# Designing a minibinder against MraZ

The target is the transcriptional regulator MraZ from Rhodospirillales.

Target sequence: MAVFLSTYVNKVDRKGRVSIPAQFRQSLAKTSAPNTVYLWPSLNHQALEGADQDYLDVLSESLESPDLDADERDMIETFIFGKLIPVSSDAEGRIVLPRELAEFAGITEEAAFIGRRKTFQIWEPEALKAHEAALREQVVRKDISLSQIVAKASRGAASRSGEGA

Starting binder: MTAEEILDLQRRAIEAGDYDAFAAAHVKMGMYANKRKNYPLPNAIAEFNTEVQAKVRERDARTKSEVLRIREELFGEFAERVREIERARQ

Modelled complex:
């Protein structure tokens, strides 16, 4: 499974081609399908979600969990699998952004790739700046402790797995 | 549902001029491919999508009918590749 870190801004050409960041390509090279990327519209933002083949395999297997009810499964199938577009990278590491996805995210001349560890997102660059500014304001306004959030998440993951994975 | 049955749904959608039926069947092909973990098949789907989108951009295709026509042009090679991949896996 790839790990996607940092933020990169690349130009989109007139044919909708954009380079995947070199660091993302280096991580993708270690996956089961190095030239295959999965893109879908974000539920929460006018941005794209992106993932590798190994992530999608894990997500697909998770749909068989007895912990998911029918409504939750239907949401994942409808909003992710039903909207998901697999694309291939060329020999230069470029992908063609499907026009429908580019229009959804407002992407025209530049695309910002932001790593989310297990996945990445693709944004219009000014929209990403605005989103980051809003998050920064929220951290201050709500007195949010990122250290406490990380600690809470670690306890939840260990408890849920039961295997100590 | 088998890959051949899904290809038949896609072929019938093309014959009917039914973009939405093709799109729904194509989603089923993607889900089929993911459950099988036969990675030449996900890659073939990704390459088909990429070639379609390259032609969509090149021709400035704006309607469902125009996109379906592009899919029709590329479908024969895609279907043949799917069948070849499935046979090799057995």
């Amino acid at each position: 499974m790839a790990v996607f870190l940092s933020t990169y801004v690349n130009k989109v050409d007139r044919k909708g081609r954009v380079s995947i960041p070199a660091q993302f390509r280096q991580s993708l090279a270690k996956t089961s399908a190095p030239n295959t990327v999965y893109l879908w519209p974000s539920l929460n933002h006018q941005a794209l979600e992106g993932a590798d083949q190994d992530y999608l395999d894990v997500l697909s297997e998770s749909l068989e969990s007895p912990d998911l009810d029918a409504d939750e499964r239907d949401m994942i199938e409808t909003f992710i699998f039903g909207k998901l577009i697999p694309v291939s990278s060329d020999a230069e590491g470029r992908i063609v952004l499907p026009r429908e996805l580019a229009e959804f995210a407002g992407i025209t001349e530049e695309a910002a790739f932001i790593g989310r560890r297990k996945t990445f997102q693709i944004w219009e660059p000014e929209a990403l700046k605005a989103h980051e500014a809003a998050l920064r304001e929220q951290v201050v306004r709500k007195d949010i402790s990122l250290s406490q959030i990380v600690a809470k998440a670690s306890r939840g993951a260990a408890s849920r797995s039961g295997e100590g994975a | 549902m088998t890959a051949e049955e899904i290809l038949d749904l896609q072929r019938r959608a093309i014959e009917a001029g039914d973009y939405d039926a093709f799109a729904a069947a194509h989603v089923k092909m993607g889900m089929y491919a993911n459950k099988r973990k036969n990675y030449p098949l996900p890659n073939a789907i990704a390459e088909f999508n990429t070639e379609v989108q390259a032609k969509v951009r090149e021709r400035d295709a704006r309607t469902k009918s125009e996109v379906l026509r592009i899919r029709e042009e590329l479908f024969g090679e895609f279907a043949e590749r799917v069948r070849e991949i499935e046979r090799a896996r057995q």

All structures and binding effects here come from computation rather than measurement.

## Candidate 1

Q: Binder Asp60 forms a salt bridge with target Arg99. Does mutating aspartate 60 to glycine compromise predicted recognition?

A: Yes, severely, and no reliable binding mode emerges. Losing the charge pair and loosening the loop probably both contribute.

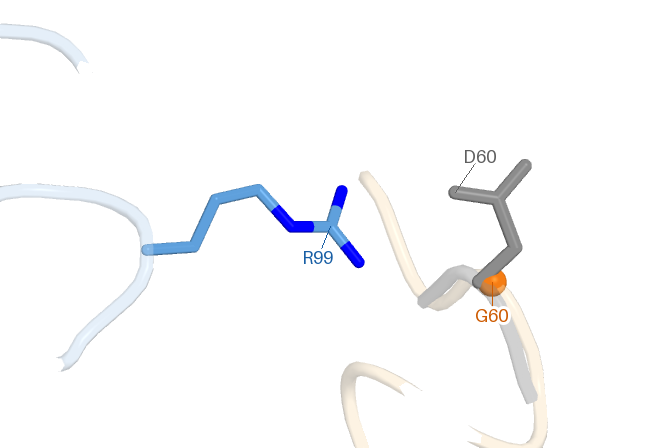
Aspartate 60 to glycine, overlaid on the earlier pose near target Arg99, with the old side chain gray, the new orange and the target blue. Dashes in these pictures mark polar contacts in a single prediction; the text follows the consensus of the predictions, so the two can differ.

## Candidate 2

Q: Binder Pro40, early in helix 3, makes no consistent target contact. Should proline 40 to aspartate be avoided?

A: Yes, predicted binding drops sharply, and the binder's placement becomes uncertain. Contacts do not explain this, though proline's rigidity may help shape the helix's start.

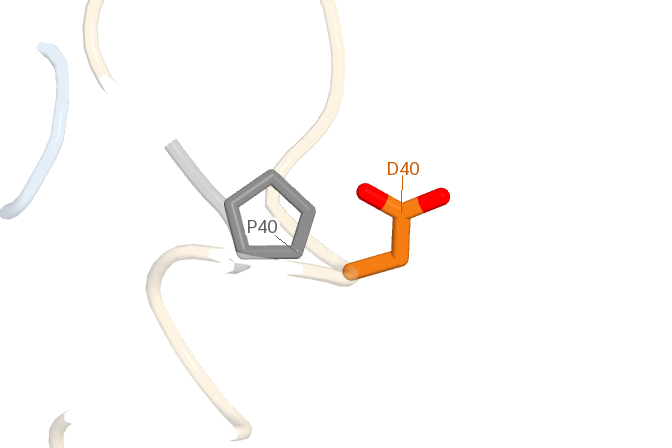
Proline 40 to aspartate, with no target residue close enough to draw.

## Candidate 3

Q: Binder Asn34 hydrogen-bonds to target Gln53, which binder Pro42 also touches. Do asparagine 34 to tyrosine and proline 42 to histidine do anything to binding?

A: Yes, they greatly weaken it in the prediction, leaving no convincing complex. The larger rings may crowd this patch, but either could be responsible.

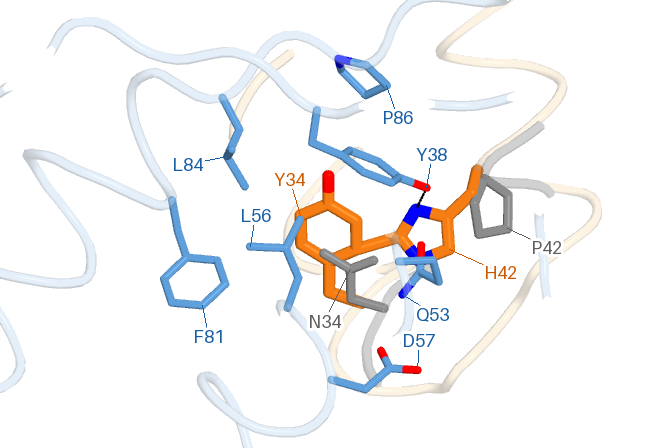
Asparagine 34 to tyrosine and proline 42 to histidine, near target Tyr38, Gln53 and Phe81.

## Candidate 4

Q: Binder Tyr39 touches target Ser32 and Gln53 and hydrogen-bonds to Asp57. Binder Thr50 hydrogen-bonds to target Ser88 and touches Val96. Is predicted binding lower or higher after tyrosine 39 to lysine and threonine 50 to asparagine?

A: Much lower, with no dependable pose. Either mutation could disrupt a close fit of packing and hydrogen bonds.

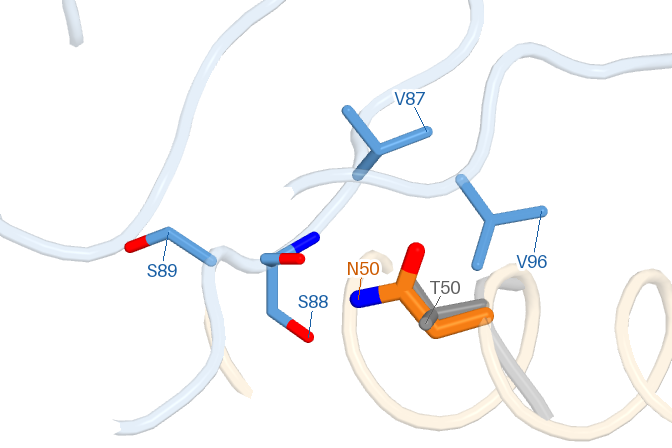
Threonine 50 to asparagine, overlaid on the earlier pose near target Ser88 and Val96.

## Candidate 5

Q: Binder Asn43 hydrogen-bonds to target Thr36. Binder Gln53 rests on target Pro98 and hydrogen-bonds to Arg99's backbone. Do asparagine 43 to glutamine and glutamine 53 to phenylalanine weaken the interaction?

A: Yes, the modelled interaction is far weaker and its geometry unresolved. Phenylalanine cannot supply that hydrogen bond, and the longer glutamine may misplace its amide.

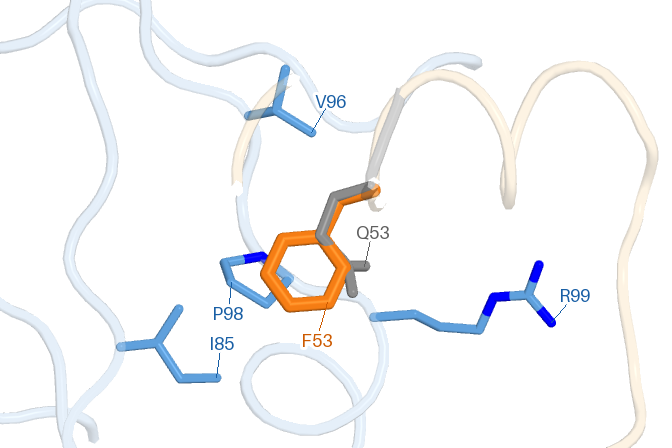
Glutamine 53 to phenylalanine, overlaid on the earlier pose near target Pro98 and Arg99.

## Candidate 6

Q: In helix 2, binder Val27 and Met31 touch target Gly82 and Glu77, respectively. Do valine 27 to lysine and methionine 31 to leucine compromise recognition?

A: Yes, predicted recognition suffers badly, with no trustworthy arrangement. A buried lysine charge or leucine's branched shape could be the cause.

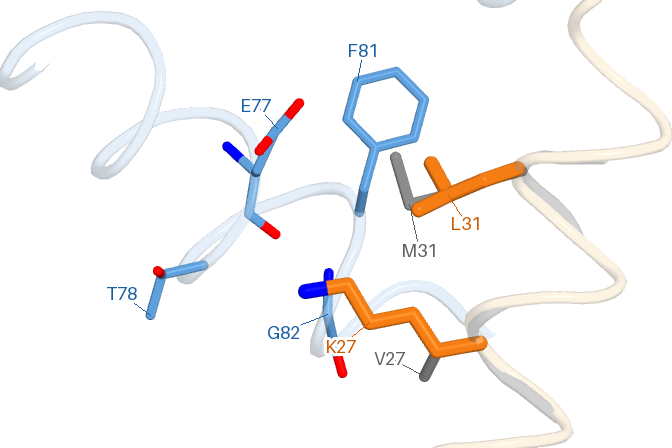
Valine 27 to lysine and methionine 31 to leucine, overlaid on the earlier pose near target Glu77 and Gly82.

## Candidate 7

Q: Binder Lys37 touches target Asp57 and pairs with Glu61. Binder Arg57 contacts target Lys15, Gly16 and Arg99 and hydrogen-bonds to Leu97's backbone. Should lysine 37 to arginine with arginine 57 to glutamate be avoided?

A: Yes, computed binding falls steeply, without a clear pose. Glutamate complements the nearby positive charges but may sacrifice packing and the hydrogen bond. Its effect is not isolated.

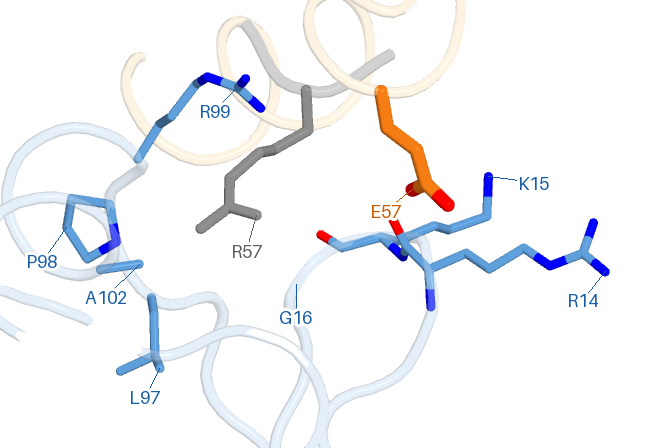
Arginine 57 to glutamate, near target Lys15, Leu97 and Arg99.

## Candidate 8

Q: Binder Lys35 has no lasting target contact, while binder Arg57 lies against the like-charged target Arg99. Do lysine 35 to glycine and arginine 57 to tyrosine affect binding at all?

A: Yes, they greatly strengthen predicted binding, and this replaces the starting binder as the best design so far. Binder Tyr57 keeps arginine's contacts and adds target Val96, while binder Gly35 grazes target Asp57. Binder Ile45 loses packing on target Pro86, and binder Val56 its backbone hydrogen bond to target Arg99. Reduced repulsion plausibly helps, though either mutation could contribute.

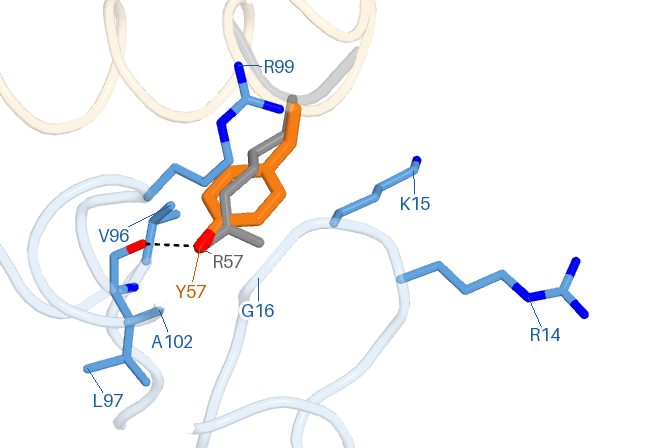
Arginine 57 to tyrosine, near target Lys15, Val96, Leu97 and Arg99.

## Candidate 9

Q: Binder Ala46, in helix 3, nestles against target Pro86, Val87 and Ser88. Is predicted binding lower or higher after alanine 46 to leucine?

A: Far lower, and the binder cannot be placed reliably. The helix probably lies too near the target strand to admit leucine.

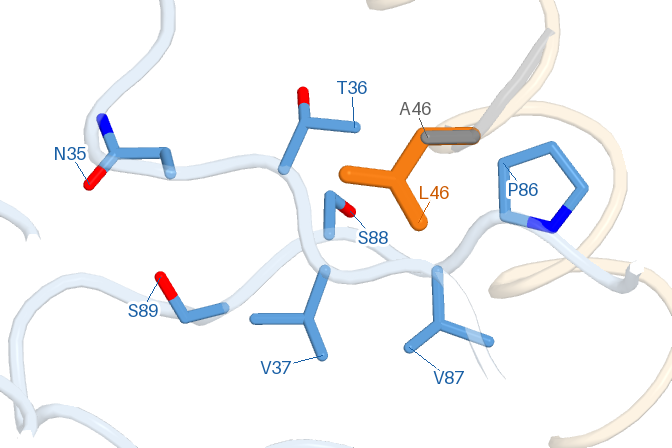
Alanine 46 to leucine, overlaid on the earlier pose near target Pro86, Val87 and Ser88.

## Candidate 10

Q: Binder Ala46 faces that same strand, and binder Val56 touches target Arg99. Do alanine 46 to isoleucine and valine 56 to lysine weaken the interaction?

A: Yes, the predicted loss is large, with no credible complex. Crowding again seems likely, and lysine may also repel target Arg99.

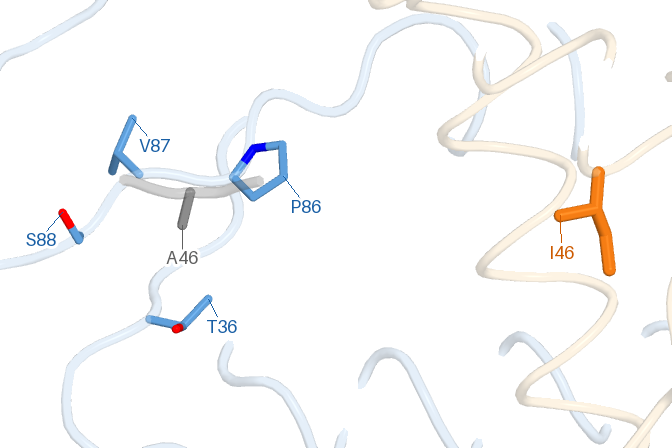
Alanine 46 to isoleucine, overlaid on the earlier pose near target Pro86, Val87 and Ser88.

## Candidate 11

Q: Binder Tyr19, in helix 2, only brushes target Glu100. Does tyrosine 19 to asparagine compromise recognition?

A: No, predicted recognition is essentially unaffected, and the mutation is not kept. Asparagine makes no persistent target contact, suggesting a peripheral position.

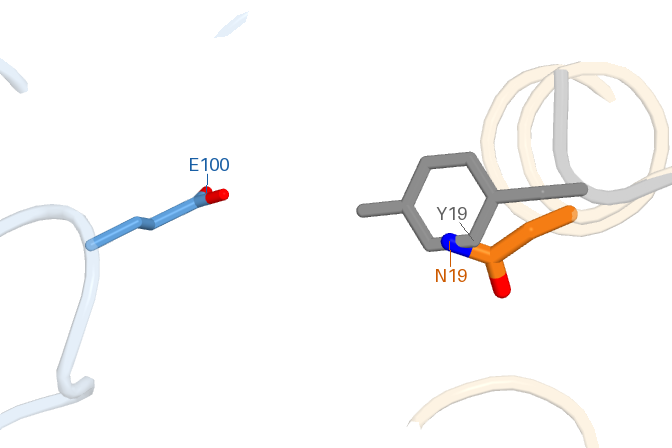
Tyrosine 19 to asparagine, near target Glu100.

## Candidate 12

Q: Binder Pro42, in helix 3, leans on target Gln53. Should proline 42 to serine be avoided?

A: No, it boosts predicted binding and joins the best design so far. Serine only skims target Thr36, Tyr38 and Gln53. However, binder Lys37 gains a salt bridge to target Glu61, and binder Tyr39 gains packing on target Ser32 and Gln53. Serine may let these neighbours settle more closely.

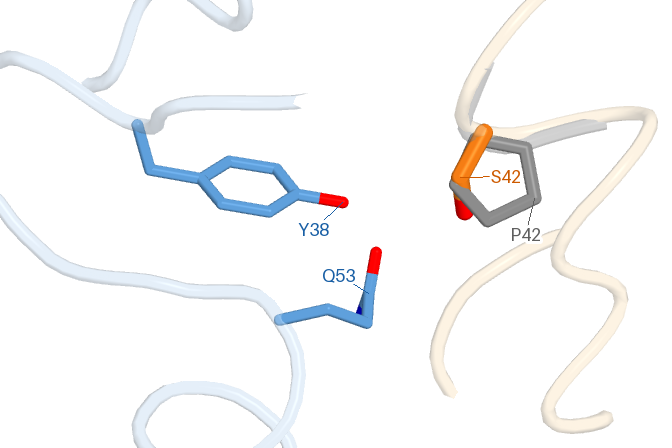
Proline 42 to serine, near target Tyr38 and Gln53.

## Candidate 13

Q: Binder Gln53 touches target Pro98 and hydrogen-bonds to Arg99's backbone. Does glutamine 53 to valine do anything to binding?

A: Yes, it weakens predicted binding. Valine touches target Val96 and Pro98, but this packing apparently cannot replace the hydrogen bond.

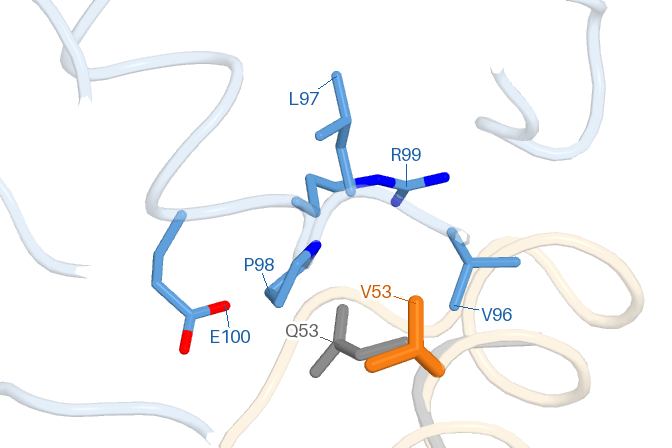
Glutamine 53 to valine, near target Val96, Pro98 and Arg99.

## Candidate 14

Q: Binder Tyr57 contacts target Lys15, Gly16, Val96 and Arg99 and hydrogen-bonds to Leu97's backbone. Is predicted binding lower or higher after tyrosine 57 to arginine?

A: Lower, so tyrosine stays. Arginine keeps the hydrogen bond but loses target Val96 and returns positive charge beside Arg99. Binder Asn49 and Val56 also lose packing on target Ile85 and Arg99, respectively. This reversal shows that tyrosine itself contributes, probably by packing without repulsion.

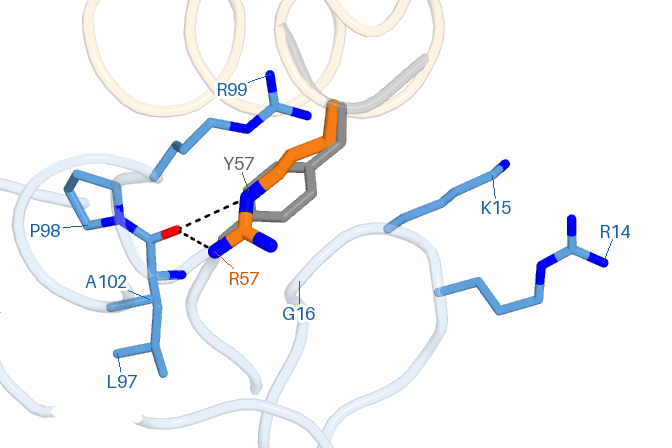
Tyrosine 57 to arginine, near target Lys15, Leu97 and Arg99.

## Candidate 15

Q: Binder Asn34 now touches target Leu56 and hydrogen-bonds to Ser60, while binder Lys55 has no regular target partner. Do asparagine 34 to leucine and lysine 55 to arginine weaken the interaction?

A: No, the modelled interaction tightens, and both are carried forward. Binder Leu34 and Met31 now meet target Phe81, and binder Lys37 gains packing on target Asp57. Binder Arg55 remains unengaged, so hydrophobic packing is the likelier cause, though it is not isolated.

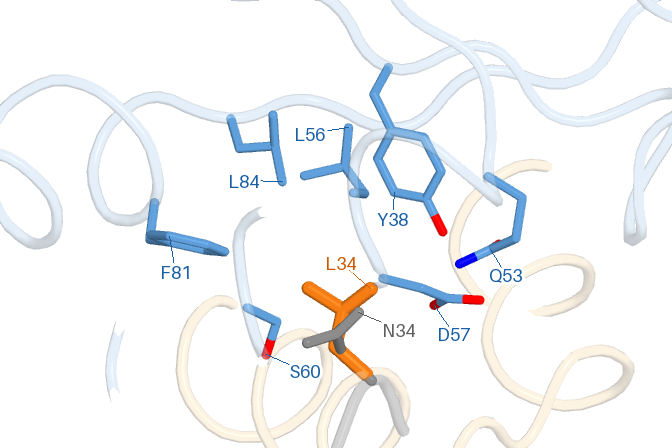
Asparagine 34 to leucine, near target Leu56, Ser60 and Phe81.

## Candidate 16

Q: Binder Arg62, in a loop, pairs with target Glu103 but sits near Arg99. Does arginine 62 to aspartate compromise recognition?

A: No, computed recognition is about the same, and arginine stays. Aspartate pairs with target Arg99 instead, apparently an even trade of salt bridges.

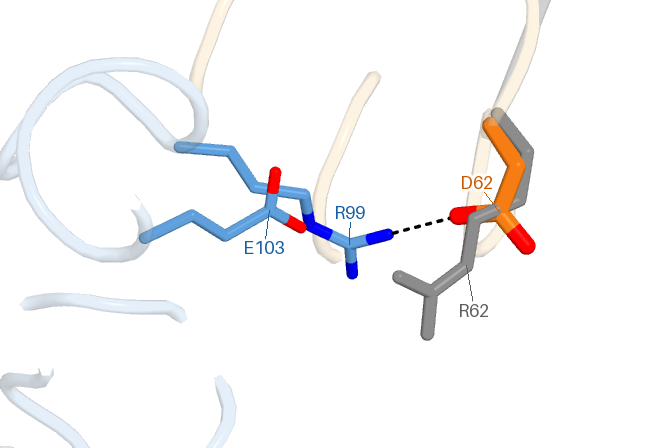
Arginine 62 to aspartate, near target Arg99 and Glu103.

## Candidate 17

Q: Binder Ile45 grazes target Pro86, and binder Ala46 fits against target Pro86, Val87 and Ser88. Should isoleucine 45 to valine with alanine 46 to glycine be avoided?

A: Yes, predicted binding drops. Both new residues touch those partners only lightly. Target Ser88 gains hydrogen bonds with binder Asn43 and Glu47 but loses one with binder Thr50. Glycine may leave a gap or loosen the helix, though valine could contribute.

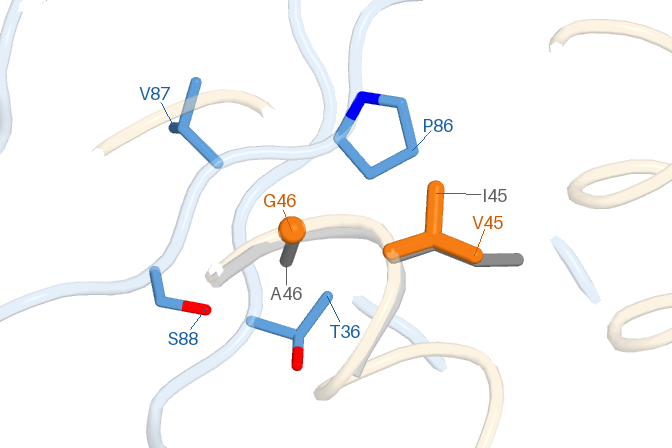
Isoleucine 45 to valine and alanine 46 to glycine, near target Pro86, Val87 and Ser88.

## Candidate 18

Q: Binder Ala46 meets target Pro86 through Ser88, and binder Gln53 engages target Pro98 and Arg99. Do alanine 46 to leucine and glutamine 53 to isoleucine affect binding at all?

A: Yes, predicted binding weakens greatly, leaving no well-defined pose. Leucine alone has a similar effect in candidate 9, and isoleucine's inability to hydrogen-bond may compound it.

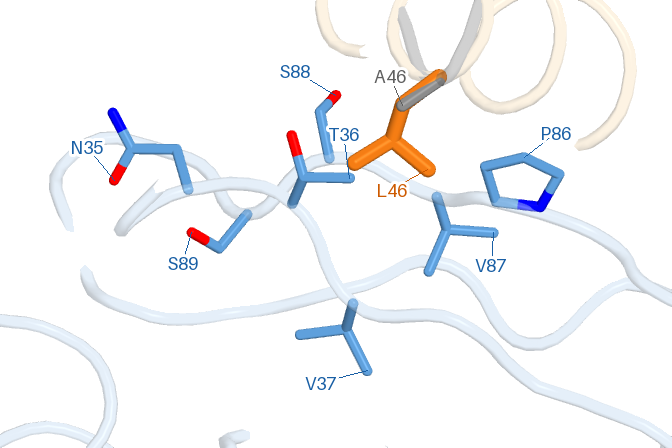
Alanine 46 to leucine, overlaid on the earlier pose near target Thr36, Pro86 and Ser88.

## What the predictions favor

Candidate 15 is the best overall, with a confidently modelled interface and far better predicted binding than the start. It carries asparagine 34 to leucine, lysine 35 to glycine, proline 42 to serine, lysine 55 to arginine and arginine 57 to tyrosine.

Final binder: MTAEEILDLQRRAIEAGDYDAFAAAHVKMGMYALGRKNYPLSNAIAEFNTEVQARVYERDARTKSEVLRIREELFGEFAERVREIERARQ

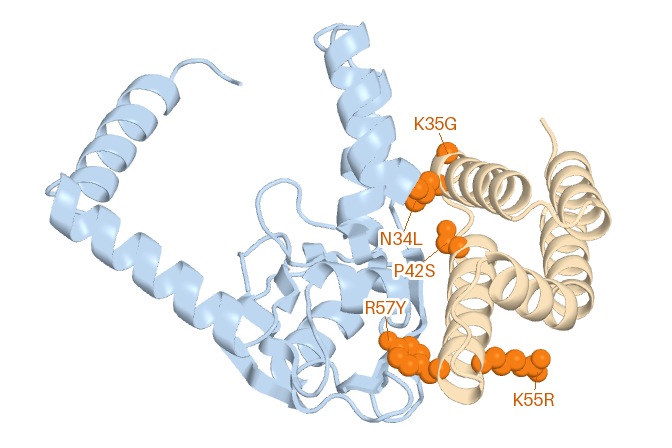
The final complex, with the target pale blue, the binder pale orange and side chains that differ from the start as orange spheres.

Binder helix 3 carries most of the interface. The predictions favor a small alanine at 46, a hydrogen-bonding glutamine at 53, an uncharged aromatic tyrosine at 57, and serine over proline at 42. Binder Tyr39, Asn43, Asn49 and Thr50 add hydrogen bonds, although none is tested alone.

Elsewhere, the predictions favor acidic binder Asp60 beside target Arg99 and, less certainly, hydrophobic binder Met31 and Leu34 against target Phe81. Binder position 62 accepts either charge.

In the binder, they argue against bulk and probably glycine at 46, hydrophobic replacements at 53, arginine at 57, glycine at 60 and aspartate at 40.